# A minibinder on the helical face and adjoining loop of septicolysin

The surface of septicolysin covered by this 90-residue minibinder was a face of helices and an adjoining loop, with nonpolar patches bordered by charged and polar side chains. Every binding effect and structure described here was computed rather than measured.

Target sequence: MKLAEALNLKKNLERDAGELKSLILKCCQAQTGENPPFDPNELFEQYEEIDKLITDITIKIQRTNNEIKFAYDDNKSNEEPLRSMTQAIADIDDLERQINVTDDIIHNGIITKSYSTKKIADVSHVDVVAYDKTRKKMNERLDKLKLRIQSANWEFDLID

Starting binder: GVIAFSFRVRGRLYEFAFYVPPGDYPALDAAARELRQAIRDLEAADARGLESDDGRAAYERARRELQRAFREFMRQRVRAALQILREASQ

The two are predicted to dock like this:
């Protein structure tokens, strides 16, 4: 199967595990002298079986993410370094963190009209225009890398 | 796809839905039909009342059949997922 298909199967098995959990919790208690429609202990055995499948596919996905390598820019692949999916995902997380900080810098670097008792104007210690350009460049890199990862998920097979 | 189940017994709503992988799974489809029948049988037993020993016994029989049918449905779900993983290995 393609890596993308394995990721989708894992997501749907995790959803199934959540459905089992909700059903277990609904069956934990009943009025004295009554039995719930399902035995929660038997439902938990079913949950354990789904959890084993999730664990197995997770290991295979992680192995595949470490072993597959691709260029971030398909159009420049002759000189673009090959990086693992694991590196690509880490770079997404890094970009998202940097964009978050940059957004906060811009919001805190914009002078709002505030009055002090001395009527002294506030001054910004950051170049908001430069930070806005940096943020836009980071968002373009993020969007491009996200699209590349989506294409790579369909290019590579899950490694058994 | 998603295969969903919903029923009410003793005024309580029970709902759940499980993922069905793409493809044809006749054994899973058969297990789903058996599970729906077991649900209908439990609802019928509940509707007849649980105040007598006979009523409680009928509900308990339907409950045991529901658990058996659910176990078989979940087993076929696991088999469908394993079949997909096995086909990817070839």
């Amino acid at each position: 199967m393609k890596l993308a298909e394995a990721l989708n199967l894992k997501k749907n098995l995790e959803r199934d595990a959540g459905e089992l959990k909700s059903l277990i919790l609904k069956c934990c208690q009943a009025q004295t002298g009554e039995n719930p429609p399902f035995d929660p202990n038997e439902l938990f055995e079913q949950y354990e079986e789904i959890d084993k499948l999730i664990t197995d596919i997770t290991i295979k996905i992680q192995r595949t993410n470490n072993e597959i390598k691709f260029a971030y820019d398909d159009n420049k692949s002759n000189e673009e370094p090959l990086r693992s999916m694991t590196q690509a995902i880490a770079d997404i997380d890094d970009l998202e963190r940097q964009i978050n900080v940059t957004d906060d810098i811009i919001h805190n670097g914009i002078i709002t009209k505030s009055y002090s008792t001395k009527k002294i104007a506030d001054v910004s210690h950051v170049d908001v225009v430069a930070y806005d350009k940096t943020r836009k460049k980071m968002n373009e890199r993020l969007d491009k890398l996200k699209l590349r990862i989506q294409s790579a998920n369909w290019e590579f097979d899950l490694i058994d | 796809g998603v295969i969903a189940f919903s029923f009410r017994v003793r005024g309580r709503l029970y709902e759940f839905a499980f993922y069905v992988p793409p493809g044809d799974y006749p054994a899973l489809d058969a297990a789903a039909r058996e599970l729906r029948q077991a649900i209908r049988d439990l609802e019928a037993a509940d509707a007849r009342g649980l105040e007598s020993d006979d009523g409680r016994a009928a509900y308990e029989r339907a409950r045991r059949e529901l658990q058996r049918a659910f176990r078989e449905f979940m087993r076929q779900r696991v088999r469908a997922a394993l079949q997909i993983l096995r086909e990817a290995s070839q």

The binder's second strand ran beside target D16, E19 and K26. Its second helix stretched from target loop residues P37 and F38, past L20, L23 and I50, to M1. Each variant was ranked against the best design so far, and its edits were carried forward only where stated.

## Step 1: F16Y/I84F

Binder F16 lay against target L23 and F38, and binder I84 against M1. Model output for F16Y/I84F showed impaired binding to the target.

Y16 shifted to target E19 and L20, while F84 added L9. Binder F70 and M74 lost target L23 and L20, respectively. The new hydroxyl may have disturbed this nonpolar patch, although neither edit was tested alone.

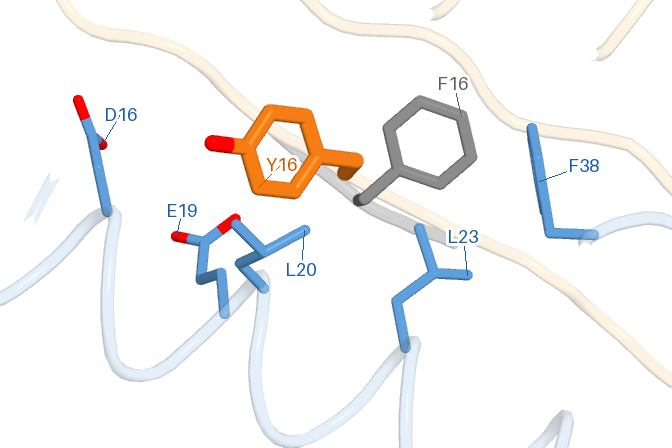
F16Y near target L20, L23 and F38, with the old side chain gray, the new one orange and target residues blue. Dashes in these pictures mark polar contacts in a single prediction; a bond that most other predictions lack is treated as absent in the text.

## Step 2: F7Y/Y59P

Binder F7, on the first strand, covered target P37 and F38, while helical Y59 hydrogen-bonded to the target's N35 backbone. With F7Y/Y59P, predicted binding stayed put.

Y7 kept P37, and P59 made no lasting contact. Binder F5 now reached target F38, perhaps compensating.

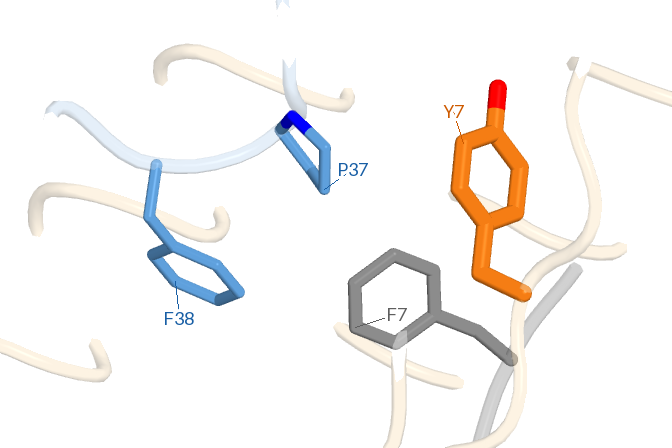
F7Y beside target P37 and F38.

## Step 3: F7Q/R12W

Binder F7 rested on target P37 and F38, and strand residue R12 bonded to the target's Q29 backbone. Compared with the best design so far, F7Q/R12W produced far looser predicted binding.

The binder could not be placed reliably, so its new contacts were unknown. Polar glutamine plausibly suited the nonpolar loop patch poorly, but the bulky tryptophan could also have been responsible.

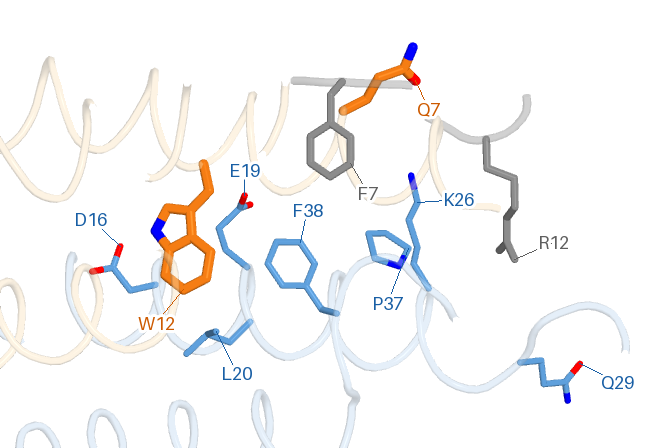
F7Q/R12W laid onto the earlier design's pose, near target K26, Q29, P37 and F38.

## Step 4: F7M/Q67P

Binder F7 and helical Q67 both touched target F38, and Q67 also bonded to the D39 backbone. For F7M/Q67P, modelled binding was steady.

M7 retained target P37 and F38, suggesting that a flexible nonpolar chain could replace the ring. P67 only grazed them, and the binder's hydrogen bonds to target N35 disappeared at no evident cost.

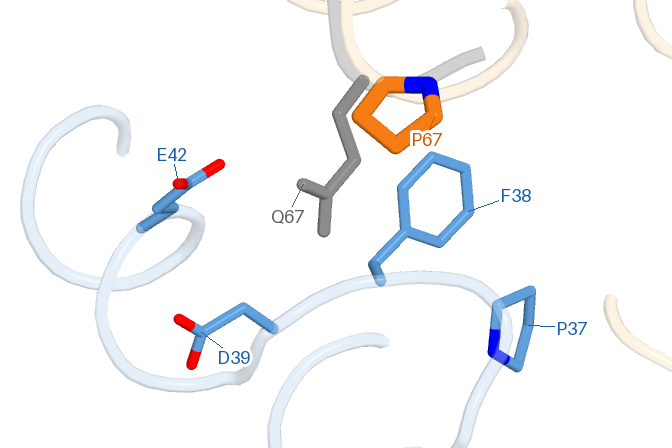
Q67P beside target P37, F38, D39 and E42.

## Step 5: Y19R/R63Q

Binder strand residue Y19 touched target N12 and made a backbone hydrogen bond to D16; helical R63 lay against target N35 and P37. Following Y19R/R63Q, the binder was predicted to bind about as strongly as before.

R19 kept tyrosine's contacts, perhaps offsetting its approach to the like-charged target R15. Q63 bonded to the target's P36 backbone.

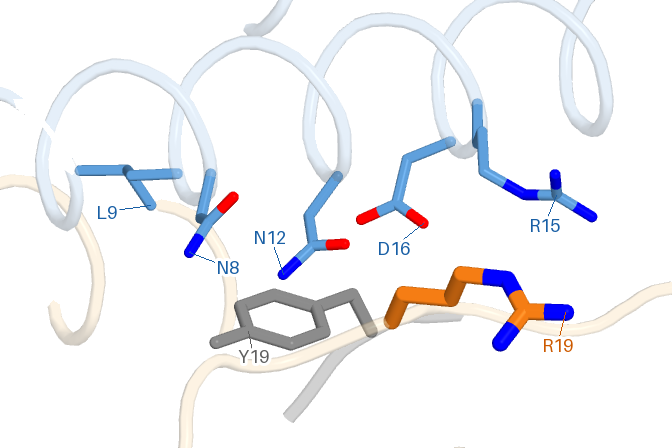
Y19R near target N12, R15 and D16.

## Step 6: L13F/F18Y

On the binder's second strand, L13 made a backbone hydrogen bond to target K26, and F18 touched target D16, E19 and L20. Model output for L13F/F18Y showed essentially unaltered binding.

F13 preserved the bond, which probably depended little on its side chain. Y18 lost L20 but stayed beside the acidic residues, plausible neighbors for a hydroxyl.

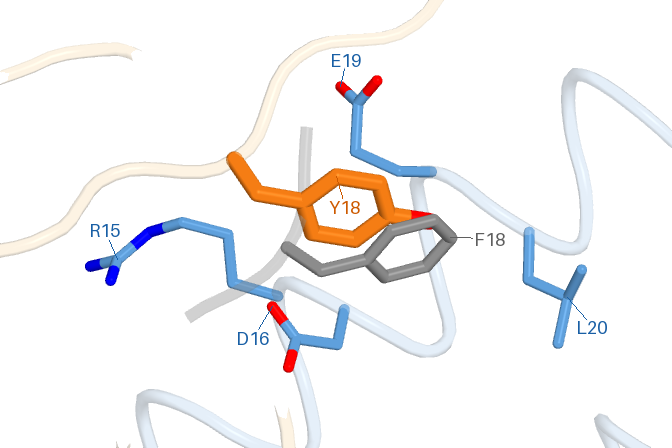
F18Y near target D16, E19 and L20.

## Step 7: Y19L/R71H

Binder Y19 met target N12 and D16, while helical R71 formed a salt bridge with target E42. With Y19L/R71H, computed binding stayed put.

L19 moved against target R15, and H71 against Q46. The salt bridge was either worth little or balanced by this new packing.

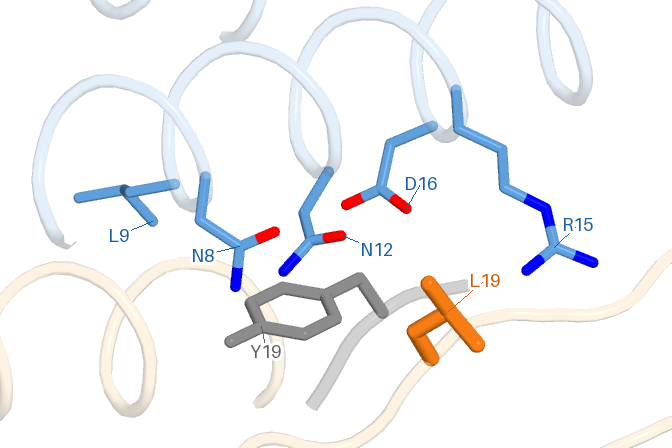
Y19L near target N12, R15 and D16.

## Step 8: F16T/F18Y

Binder F16 covered target L23 and F38, and binder F18 spanned D16, E19 and L20. Against the best design so far, F16T/F18Y produced roughly equivalent predicted binding.

T16 kept only L23, and Y18 again lost L20. A ring at position 16 seemed dispensable, possibly because threonine still reached L23.

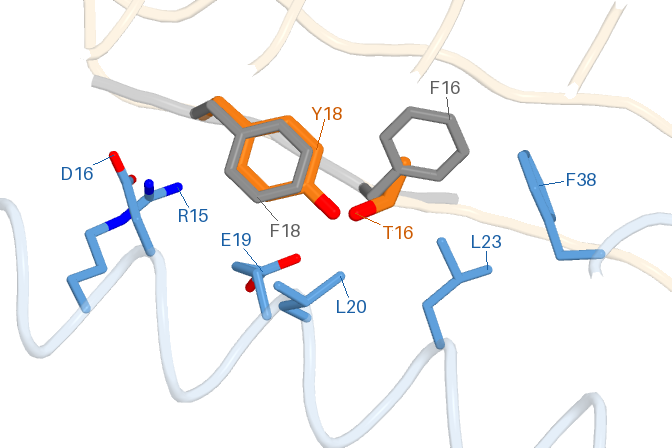
F16T/F18Y near target D16, E19, L20, L23 and F38.

## Step 9: Q67N/L85M

In the binder's second helix, Q67 met target F38 and the D39 backbone, while L85 touched target M1, L9 and I57. For Q67N/L85M, predicted binding was higher, and both edits were carried forward.

N67 kept glutamine's contacts and added a hydrogen bond to the target's P37 backbone. M85 exchanged target M1 for D56. The shorter amide may have fitted the loop better, or flexible methionine the space between the helices.

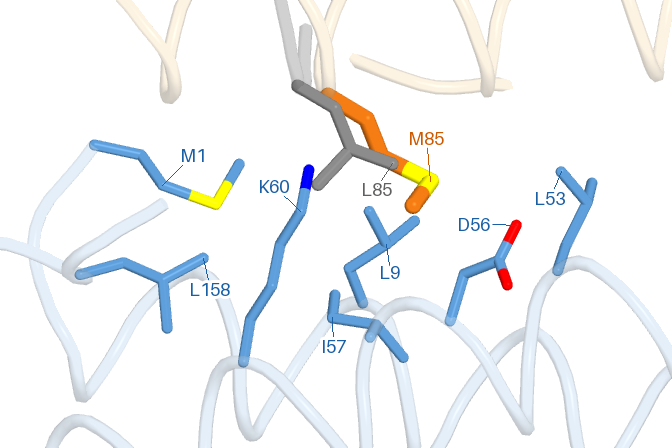
L85M among target M1, L9, D56 and I57.

## Step 10: L13I/L66I

Binder L13 made its backbone bond to target K26, and helical L66 touched target P37 and F38. Following L13I/L66I, the binder was expected to bind about as strongly as before.

I13 merely brushed K26, and I66 kept only F38. Binder R63 regained target P37, possibly making up for the change in shape.

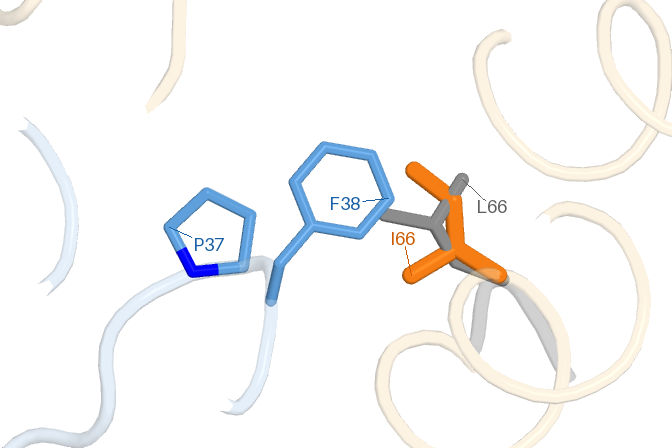
L66I beside target P37 and F38.

## Step 11: F7L/Y19F

Binder F7 covered target P37 and F38; binder Y19 now met L9 as well as N12 and D16. Model output for F7L/Y19F indicated little change in binding.

L7 held the same loop residues, again suggesting that nonpolar character sufficed. F19 lost target L9 but kept N12 and the backbone bond to D16, so the hydroxyl appeared unnecessary.

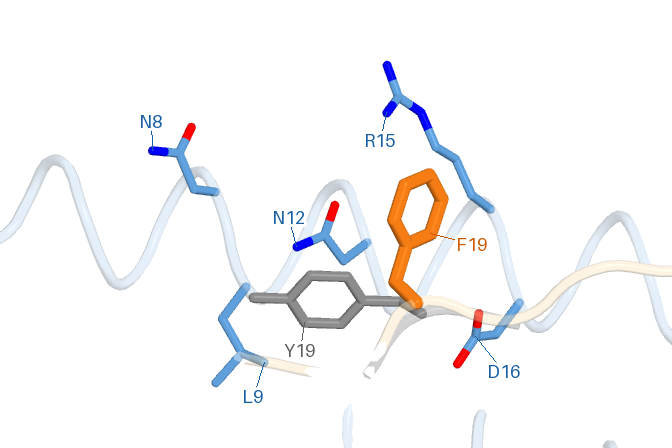
Y19F near target L9, N12 and D16.

## Step 12: Y14F/A17S

On the binder's second strand, Y14 lay against target K26, C27 and P37, and A17 made a backbone bond to target E19. With Y14F/A17S, modelled binding stayed put.

F14 kept the same partners, implying that the ring supplied the packing. S17 added hydrogen bonding to target R15, while binder V9 lost target P37.

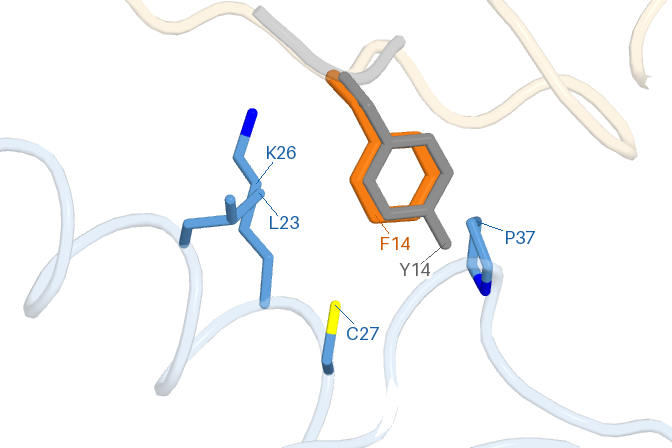
Y14F among target L23, K26, C27 and P37.

## Step 13: R12E/R77K

Binder R12 now lay along target K26 and bonded to its backbone; helical R77 formed a salt bridge with target D16. Compared with the best design so far, R12E/R77K produced tighter predicted binding, and both edits were kept.

E12 formed a salt bridge with K26, while K77 preserved the one with D16. Replacing like charges with opposite ones was a plausible benefit, though it was not isolated from R77K.

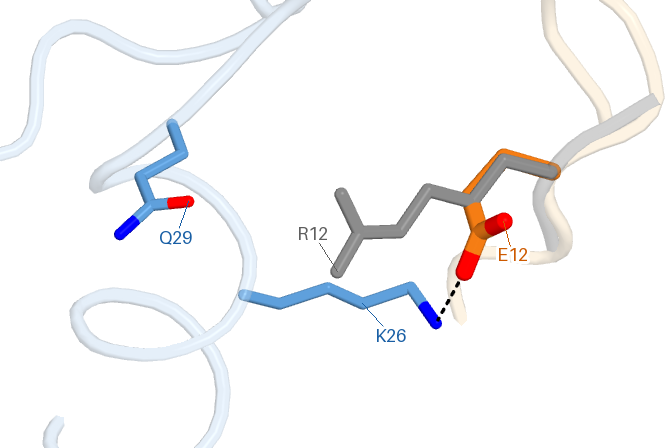
R12E beside target K26 and Q29.

## Step 14: L13P/N67Q

Binder L13 bonded to target K26, while binder N67 touched F38 and bonded to the P37 and D39 backbones. For L13P/N67Q, computed binding was steady.

P13 kept its bond, presumably through the carbonyl, since proline lacks a backbone NH. Q67 lost the P37 bond but leaned against D39, suggesting that either amide could serve this loop.

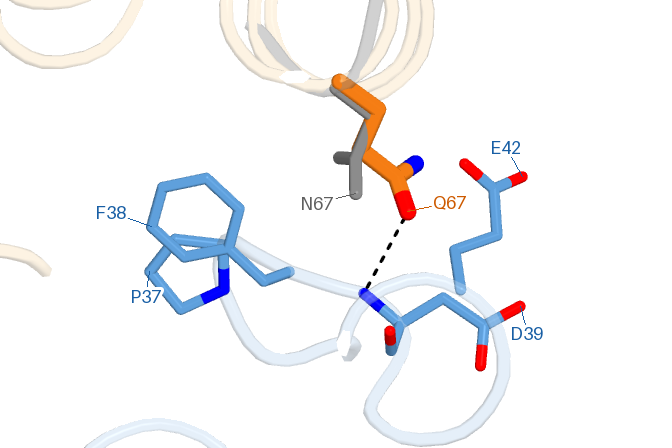
N67Q beside target P37, F38 and D39.

## Step 15: M74T/I84Y

In the binder's second helix, M74 touched target L20, Q46 and I50, and I84 touched target M1. Following M74T/I84Y, the binder was predicted to bind more strongly, and both edits were retained.

T74 gave up L20 but hydrogen-bonded to Q46, and Y84 spanned target M1 and L9. Binder F70 gained target L23 and Q46, although packing against target L53 was lost. The polar pairing, the broader ring or both may have helped.

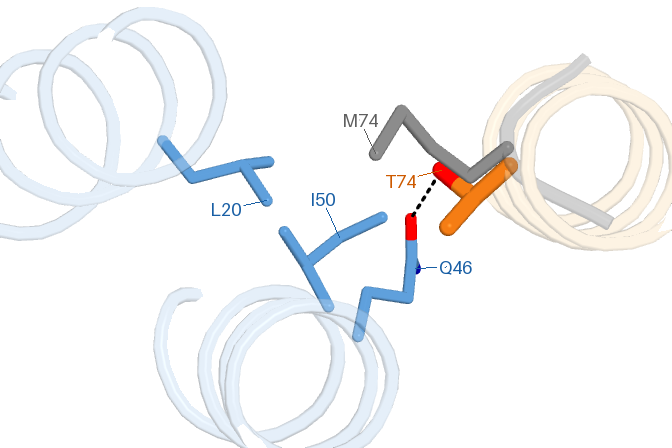
M74T near target L20, Q46 and I50.

## Step 16: E12R/Y19H

Binder E12 paired with target K26, and binder Y19 met L9, N12 and D16. Model output for E12R/Y19H showed largely unaltered binding.

R12 lost the salt bridge and only skimmed target Q29. H19 traded L9 for target R15 and added a hydrogen bond to D16. Either this compensated, or the bridge mattered less than step 13 suggested.

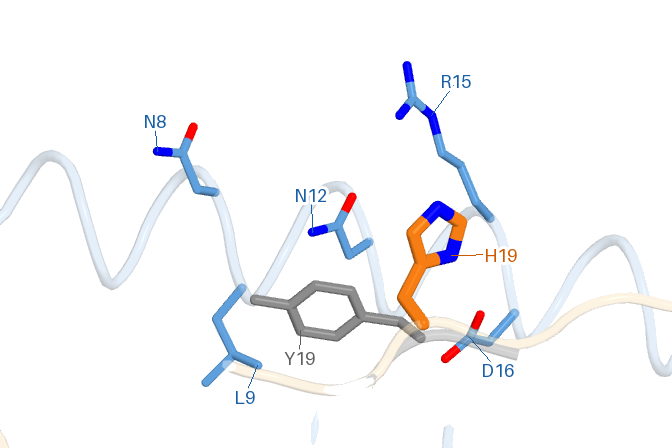
Y19H near target L9, N12, R15 and D16.

## Step 17: R10H/F16I

Binder loop residue R10 formed a salt bridge with target E34, and binder F16 covered L23 and F38. Relative to the best design so far, R10H/F16I produced comparable predicted binding.

H10 stayed against E34 and bonded to the target's N35 backbone, perhaps offsetting the lost bridge. I16, like threonine earlier, kept L23, which appeared sufficient.

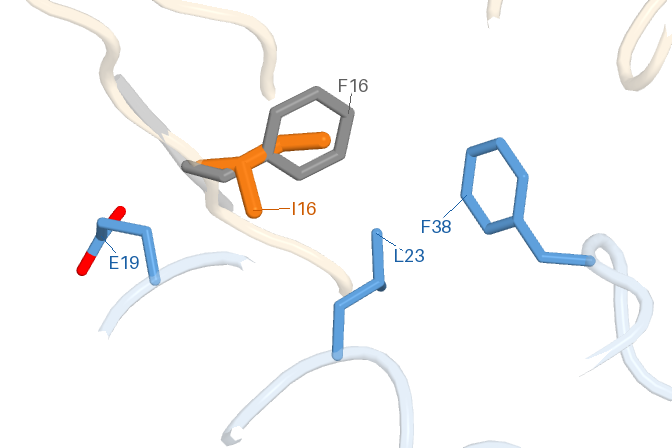
F16I near target E19, L23 and F38.

## Step 18: R10A/Y59L

Binder R10 paired with target E34, and binder Y59 bonded to the N35 backbone. For R10A/Y59L, modelled binding was steady.

Neither new residue held a stable contact, and binder V9 and L42 lost target P37. The contacts did not explain why these losses were tolerated.

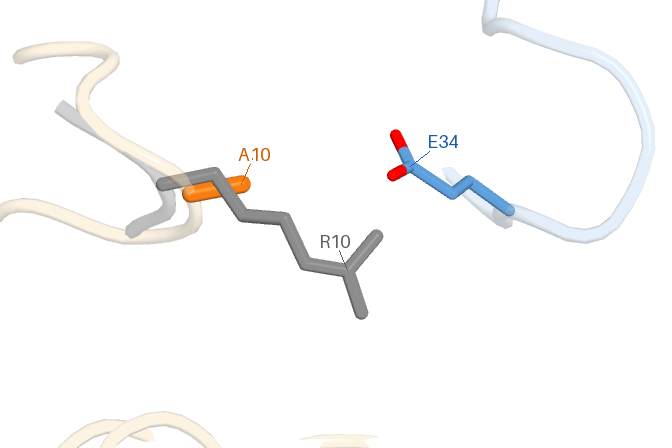
R10A beside target E34.

## What the target wants from a binder

The best design overall came from step 15. It carried R12E/Q67N/M74T/R77K/I84Y/L85M and ranked far above the start in predicted binding, with a confidently modelled interface.

Final binder: GVIAFSFRVRGELYEFAFYVPPGDYPALDAAARELRQAIRDLEAADARGLESDDGRAAYERARRELNRAFREFTRQKVRAALQYMREASQ

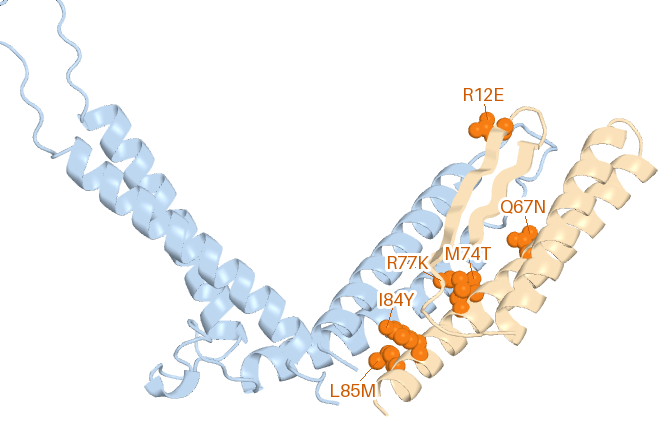
The final complex, with the target pale blue, the binder pale orange and side chains that differ from the start as orange spheres.

The predictions favored nonpolar cover for target P37, F38, L20 and L23, supplied largely by binder positions 7, 14, 16, 18, 66 and 70, although F70 was never varied. Position 7 accepted phenylalanine, tyrosine, methionine or leucine. Position 16 accepted phenylalanine, isoleucine or threonine, all of which reached target L23.

Around that center, the favored design placed an acid at binder position 12 beside target K26, an amide at 67 against the loop backbone, threonine at 74 beside target Q46, and lysine at 77 beside target D16. Binder Y84 and M85 covered target M1 and L9. Each gain came from paired edits, and reversals at 12 and 67 were tolerated alongside other changes, so no single residue earned the credit.

Binder positions 10, 13, 19 and 59 were permissive. The combinations to avoid were F16Y/I84F and especially F7Q/R12W, both of which added polarity where the binder met the target's nonpolar center.